# An antibody Fv against a KaiB domain-containing protein, mutation by mutation

A glutamate on one strand of the target, a KaiB domain-containing protein, lay where the two antibody chains met. In the starting design it took hydrogen bonds from a heavy-chain asparagine and histidine and formed a salt bridge with a light-chain arginine.

Target: MDQHEPEGFEESLGNSAQDIYILRLYITGMTPNSKRAVENVKQICEQYLPGRYELEVIDIYQQPTLAQQEQIIAAPTLIKKLPGPLRRLIGDMSNTEKVLIGLDLKSK

Starting Fv: VH: EVQLVQSGAEVKKPGASVKVSCKASGYTFTYYNIHWVRQAPGQGLEWIGYILPFLGIATYRRKFQGRVTMTADTSTSTVYMELSSLRSEDTAVYYCARRGPDPNNITHFAYWGQGTLVTVSS VL: DVQVTQSPSSLSASVGDRVTITCRSSQSLLGNNGLNLLSWYLHKPGKAPQLLIYEASNRASGVPDRFSGSGSGTDFTLTISSLQPEDFATYYCQQGYPNTRTFGQGTKVEIK

All structures and outcomes here were predicted by computation, and none was measured. Residues are numbered sequentially along each chain, not by an antibody scheme. Each design was compared with its parent, the best design up to that point.

## Heavy-chain Ile106 to Trp

In CDR-H3, Ile106 rested against target Ile22. With tryptophan there, predicted affinity was essentially unchanged, and the parent was kept. The indole reached target Arg24, Glu56 and Lys81 as well as Ile22, but covering these charged side chains apparently brought no net benefit.

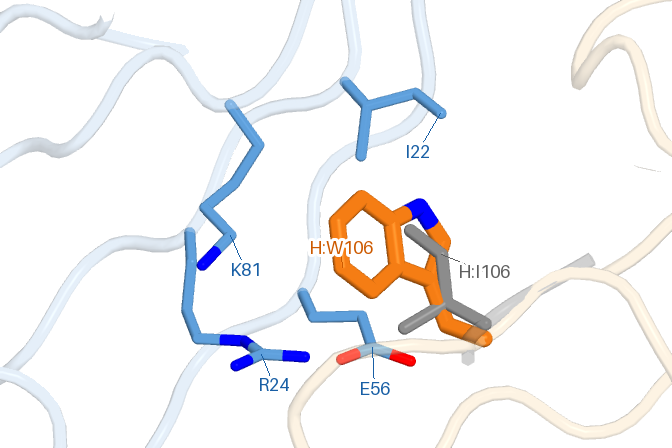
Heavy-chain Ile106 (gray) to Trp (orange), with target Ile22, Arg24, Glu56 and Lys81 in blue. Only one of the repeated predictions is pictured each time, with dashes for its possible hydrogen bonds; only those that persist from model to model count as bonds in the text.

## Heavy-chain Leu52 to Asn

Leu52 of CDR-H2 lay on the target strand at Leu55 and Val57. Predicted affinity rose with asparagine, and this design became the parent. The amide hydrogen-bonded to the backbone of target Leu55, the pose shifted, and heavy-chain Thr59 lost its hydrogen bond to target Lys42. The strand's exposed backbone probably suited a polar partner better than a hydrocarbon.

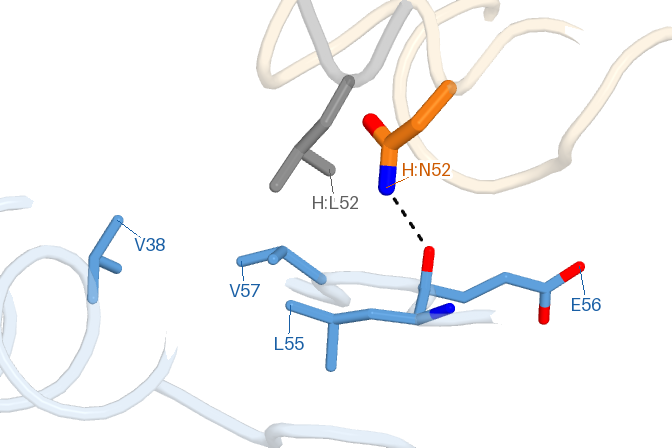
Heavy-chain Leu52 to Asn, with target Val38, Leu55, Glu56 and Val57.

## Heavy-chain Tyr31 to Leu

Tyr31 in CDR-H1 contacted target Ile58, Asp59 and Gln63 and hydrogen-bonded to the Asp59 backbone. On mutation to leucine, predicted affinity fell sharply, so the parent stood. The complex could not be modelled reliably, leaving no contacts to explain the loss.

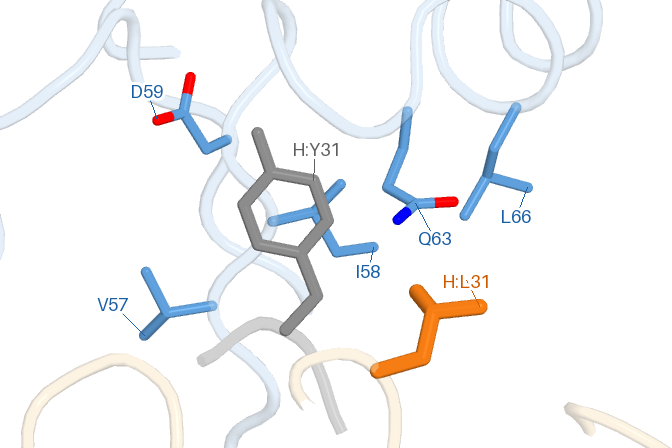
Heavy-chain Tyr31 to Leu, near target Ile58, Asp59 and Gln63.

## Heavy-chain Asn104 to Glu

Asn104 in CDR-H3 made a hydrogen bond to target Lys81. Glutamate left predicted affinity about level and was not retained. It formed a salt bridge with Lys81 but also sat close to target Glu70, so attraction and repulsion may have cancelled.

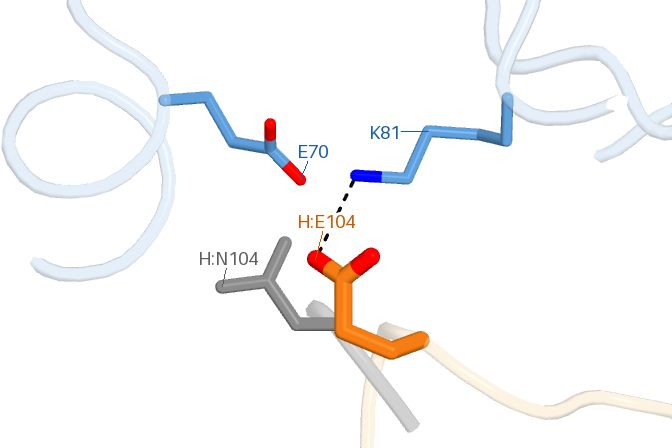
Heavy-chain Asn104 to Glu, with target Glu70 and Lys81.

## Heavy-chain Phe54 to Gly

The ring of Phe54, in CDR-H2, nestled among target Met30, Val38 and Val57. Predicted affinity fell steeply with glycine, and phenylalanine stayed. No dependable pose emerged, but removing the ring presumably left this hydrophobic patch uncovered and may have loosened the loop.

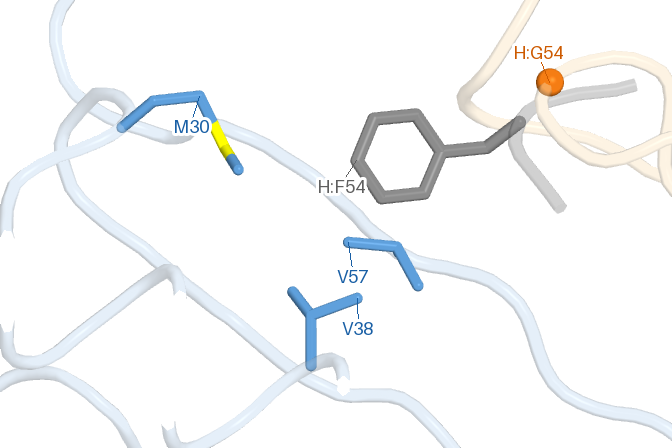
Heavy-chain Phe54 to Gly, laid onto the parent's pose, with target Met30, Val38 and Val57.

## Light-chain Pro98 to Thr

Pro98 of CDR-L3 sat against target Ile20 and Glu54, the glutamate between the chains. Threonine raised predicted affinity and was carried forward. It only grazed target Gln18, Asp19 and Ile20, but light-chain Tyr97 gained a main-chain hydrogen bond with Ile20, and light-chain Asn99 now met target Arg52. Releasing the proline's constraint probably let the loop settle against the target.

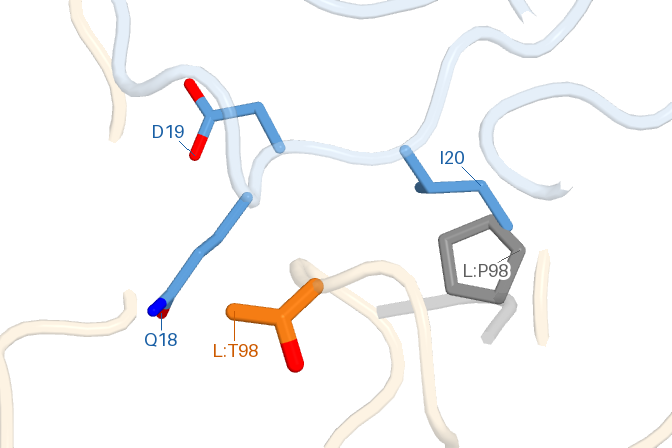
Light-chain Pro98 to Thr, with the old binder laid onto the new pose beside target Gln18, Asp19 and Ile20.

## Light-chain Thr98 to Met

Thr98, in glancing contact with target Gln18, Asp19 and Ile20, was next changed to methionine. Predicted affinity fell, and threonine remained. Methionine leaned on Gln18, while heavy-chain His35 lost its hydrogen bond to target Glu54. The longer, flexible side chain may have cost more to order than it gained on this polar surface.

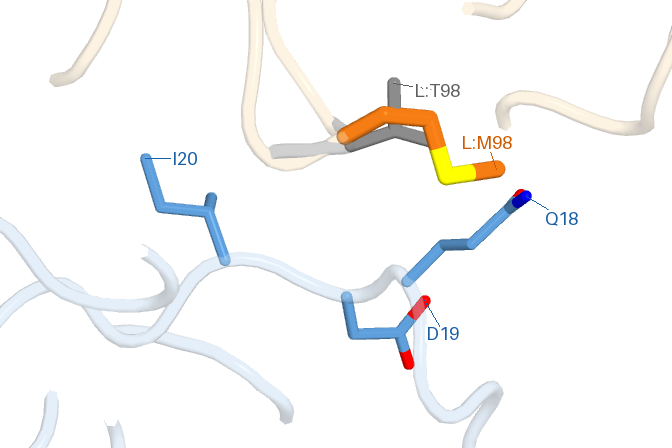
Light-chain Thr98 to Met, with target Gln18, Asp19 and Ile20.

## Light-chain Arg101 to Asn

Arg101 in CDR-L3 supplied the salt bridge to target Glu54. The mutation lowered predicted affinity and was dropped. Asparagine made no consistent contact with the target. Heavy-chain Arg99 switched its salt bridge from target Glu56 to Glu54, and the backbone of heavy-chain Pro103 lost its hydrogen bond to target Arg24. One arginine seemingly could not serve both glutamates.

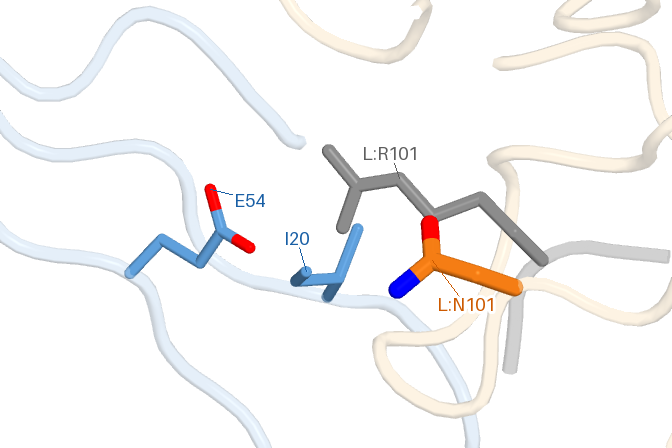
Light-chain Arg101 to Asn, with target Ile20 and Glu54.

## Light-chain Asn33 to His

Asn33 of CDR-L1 just brushed target Lys81, Leu82 and Gly84. With histidine, predicted affinity fell, leaving the parent in place. The ring made fuller contact with Leu82 and Gly84, so the contacts alone did not account for the result.

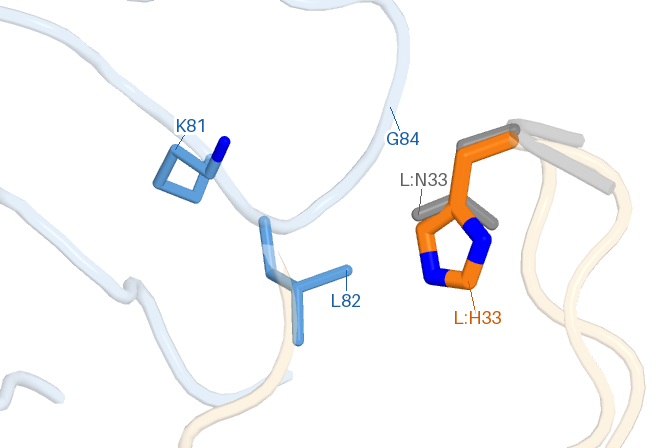
Light-chain Asn33 to His, beside target Lys81, Leu82 and Gly84.

## Light-chain Asn99 to Val

In CDR-L3, Asn99 hydrogen-bonded to the backbone of target Gln18 through both its side chain and main chain, and also touched target Arg52. Predicted affinity rose, and the valine design became the parent. Valine fitted against target Ile20, Arg52 and Tyr53, and burying this nonpolar surface probably outweighed the lost bonds. Heavy-chain Asn33 gained a backbone hydrogen bond to target Glu56 and heavy-chain Thr107 reached Ile20, although heavy-chain His35 let go of target Glu54.

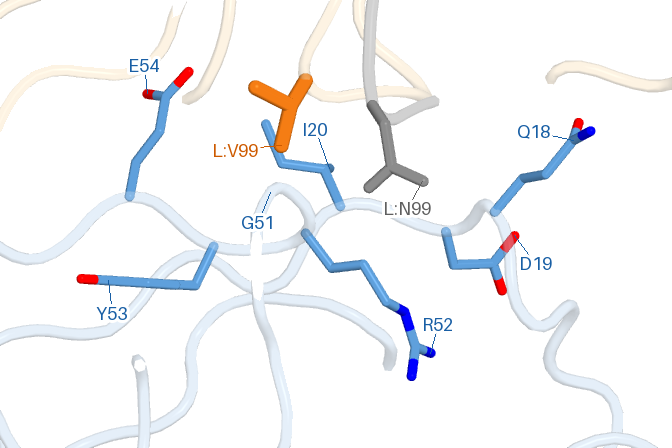
Light-chain Asn99 to Val, among target Gln18, Ile20, Arg52 and Tyr53.

## Heavy-chain Tyr31 to Gly

In this parent, Tyr31 lay on target Ile58 and Asp59, still bonded to the Asp59 backbone. Glycine brought a rise in predicted affinity and was kept. It scarcely met the target itself, but heavy-chain Thr28 now contacted target Gln62 and Gln63, and heavy-chain Tyr32 hydrogen-bonded to Gln63. Heavy-chain Leu55 lost contact with target Leu55. Glycine's small size or backbone freedom, neither of which leucine offered, may have let CDR-H1 reseat.

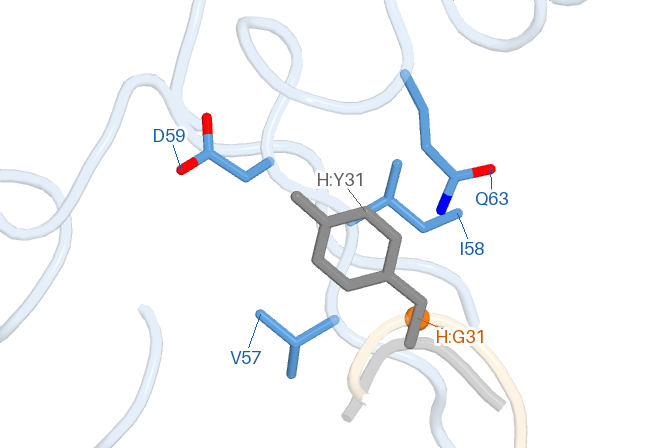
Heavy-chain Tyr31 to Gly, with target Val57, Ile58, Asp59 and Gln63.

## Light-chain Val99 to Asp

Val99, seated on target Ile20, Arg52 and Tyr53, was replaced by aspartate. Predicted affinity fell a long way, and valine stayed. Aspartate only skimmed the patch, and light-chain Tyr97 lost its main-chain bond with Ile20. A carboxylate was probably too costly to desolvate here, despite new heavy-chain hydrogen bonds to target Glu54 and Lys81.

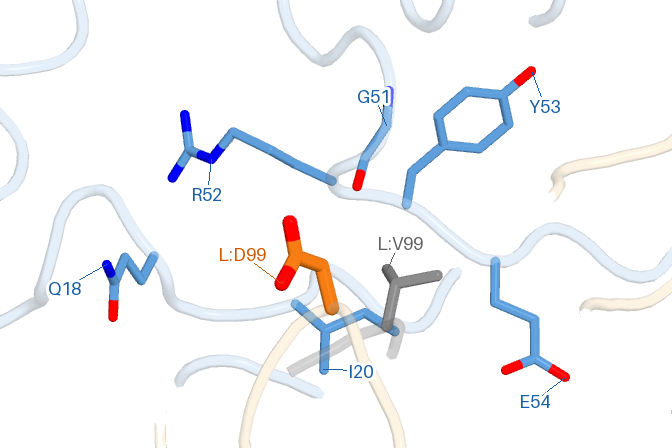
Light-chain Val99 to Asp, near target Gln18, Ile20, Gly51 and Arg52.

## Light-chain Val99 to Leu

The same valine, against target Ile20, Arg52 and Tyr53, was then mutated to leucine. Predicted affinity hardly moved, so the parent was retained. Leucine touched target Ile20 and Gly51, and heavy-chain Asn33 and His35 regained hydrogen bonds to target Glu54. The patch appeared to accept either aliphatic side chain.

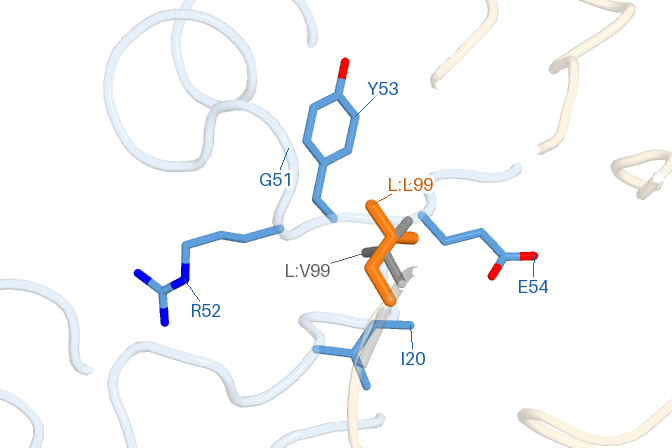
Light-chain Val99 to Leu, with target Ile20, Gly51, Arg52 and Tyr53.

## Heavy-chain Ile106 to Leu

By now Ile106 touched both target Ile22 and Leu82. Its isomer raised predicted affinity, giving a new parent. Leucine lay against target Lys81 and Leu82, while the backbones of heavy-chain Pro103 and Asn105 gained hydrogen bonds to target Lys81 and Arg24, respectively. Moving the branch point probably helped CDR-H3 lie better. Tryptophan's bulk had not helped, albeit in an earlier parent.

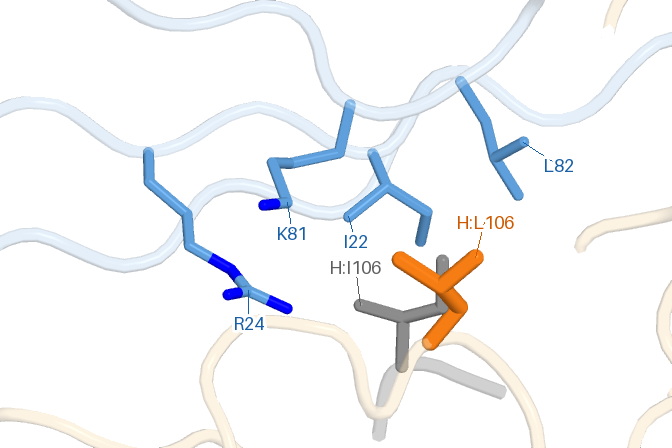
Heavy-chain Ile106 to Leu, with target Ile22, Arg24, Lys81 and Leu82.

## Light-chain Tyr97 to Leu

Tyr97 of CDR-L3 rested on and hydrogen-bonded to target Asp19, and its main chain paired with that of target Ile20. Predicted affinity held steady with leucine, and tyrosine was kept. The Asp19 contacts disappeared, but the main-chain bond survived, and light-chain Asn32 gained a hydrogen bond to the backbone of target Leu13. The backbone pairing may have mattered more than the ring.

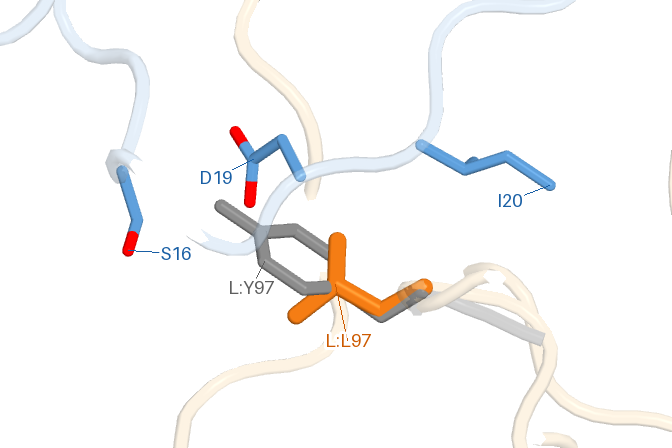
Light-chain Tyr97 to Leu, beside target Ser16, Asp19 and Ile20.

## The resulting design

The best design combined heavy-chain Tyr31 to Gly, Leu52 to Asn and Ile106 to Leu with light-chain Pro98 to Thr and Asn99 to Val. Its predicted affinity was far above that of the start, and its interface was modelled with confidence.

Final Fv: VH: EVQLVQSGAEVKKPGASVKVSCKASGYTFTGYNIHWVRQAPGQGLEWIGYINPFLGIATYRRKFQGRVTMTADTSTSTVYMELSSLRSEDTAVYYCARRGPDPNNLTHFAYWGQGTLVTVSS VL: DVQVTQSPSSLSASVGDRVTITCRSSQSLLGNNGLNLLSWYLHKPGKAPQLLIYEASNRASGVPDRFSGSGSGTDFTLTISSLQPEDFATYYCQQGYTVTRTFGQGTKVEIK

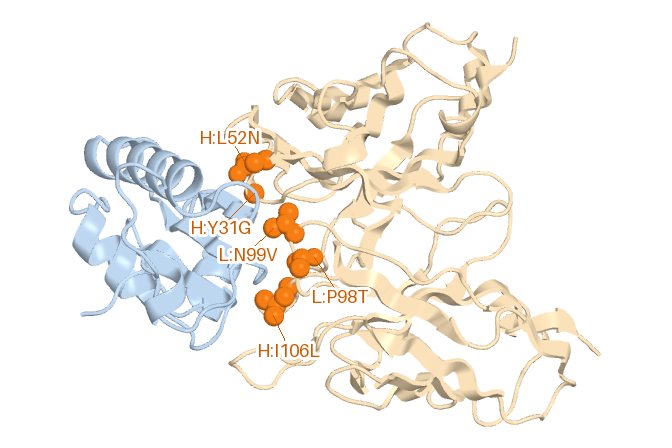
The whole final complex, with the target in pale blue, the binder in pale orange and the side chains that differ from the start as orange spheres.

## What this target wants from a binder

The predictions favored an aromatic anchor at heavy-chain 54, covering target Ile27, Met30, Val38 and Val57, and a small amide at heavy-chain 52 to meet the backbone of target Leu55. They also favored an arginine for each strand glutamate, light-chain 101 for target Glu54 and heavy-chain 99 for target Glu56, though the latter arginine was never mutated.

Aliphatic side chains suited two further spots: valine or leucine at light-chain 99 by target Ile20, and leucine at heavy-chain 106 by target Lys81 and Leu82. Glycine at heavy-chain 31 and threonine at light-chain 98 seemed to help by letting their neighbours engage.

The changes to avoid, by these predictions, were stripping away the heavy-chain 54 ring, removing the light-chain 101 charge and placing an acid at light-chain 99. Leucine at heavy-chain 31, methionine at light-chain 98 and histidine at light-chain 33 were also disfavored, the last two despite closer contact with the target.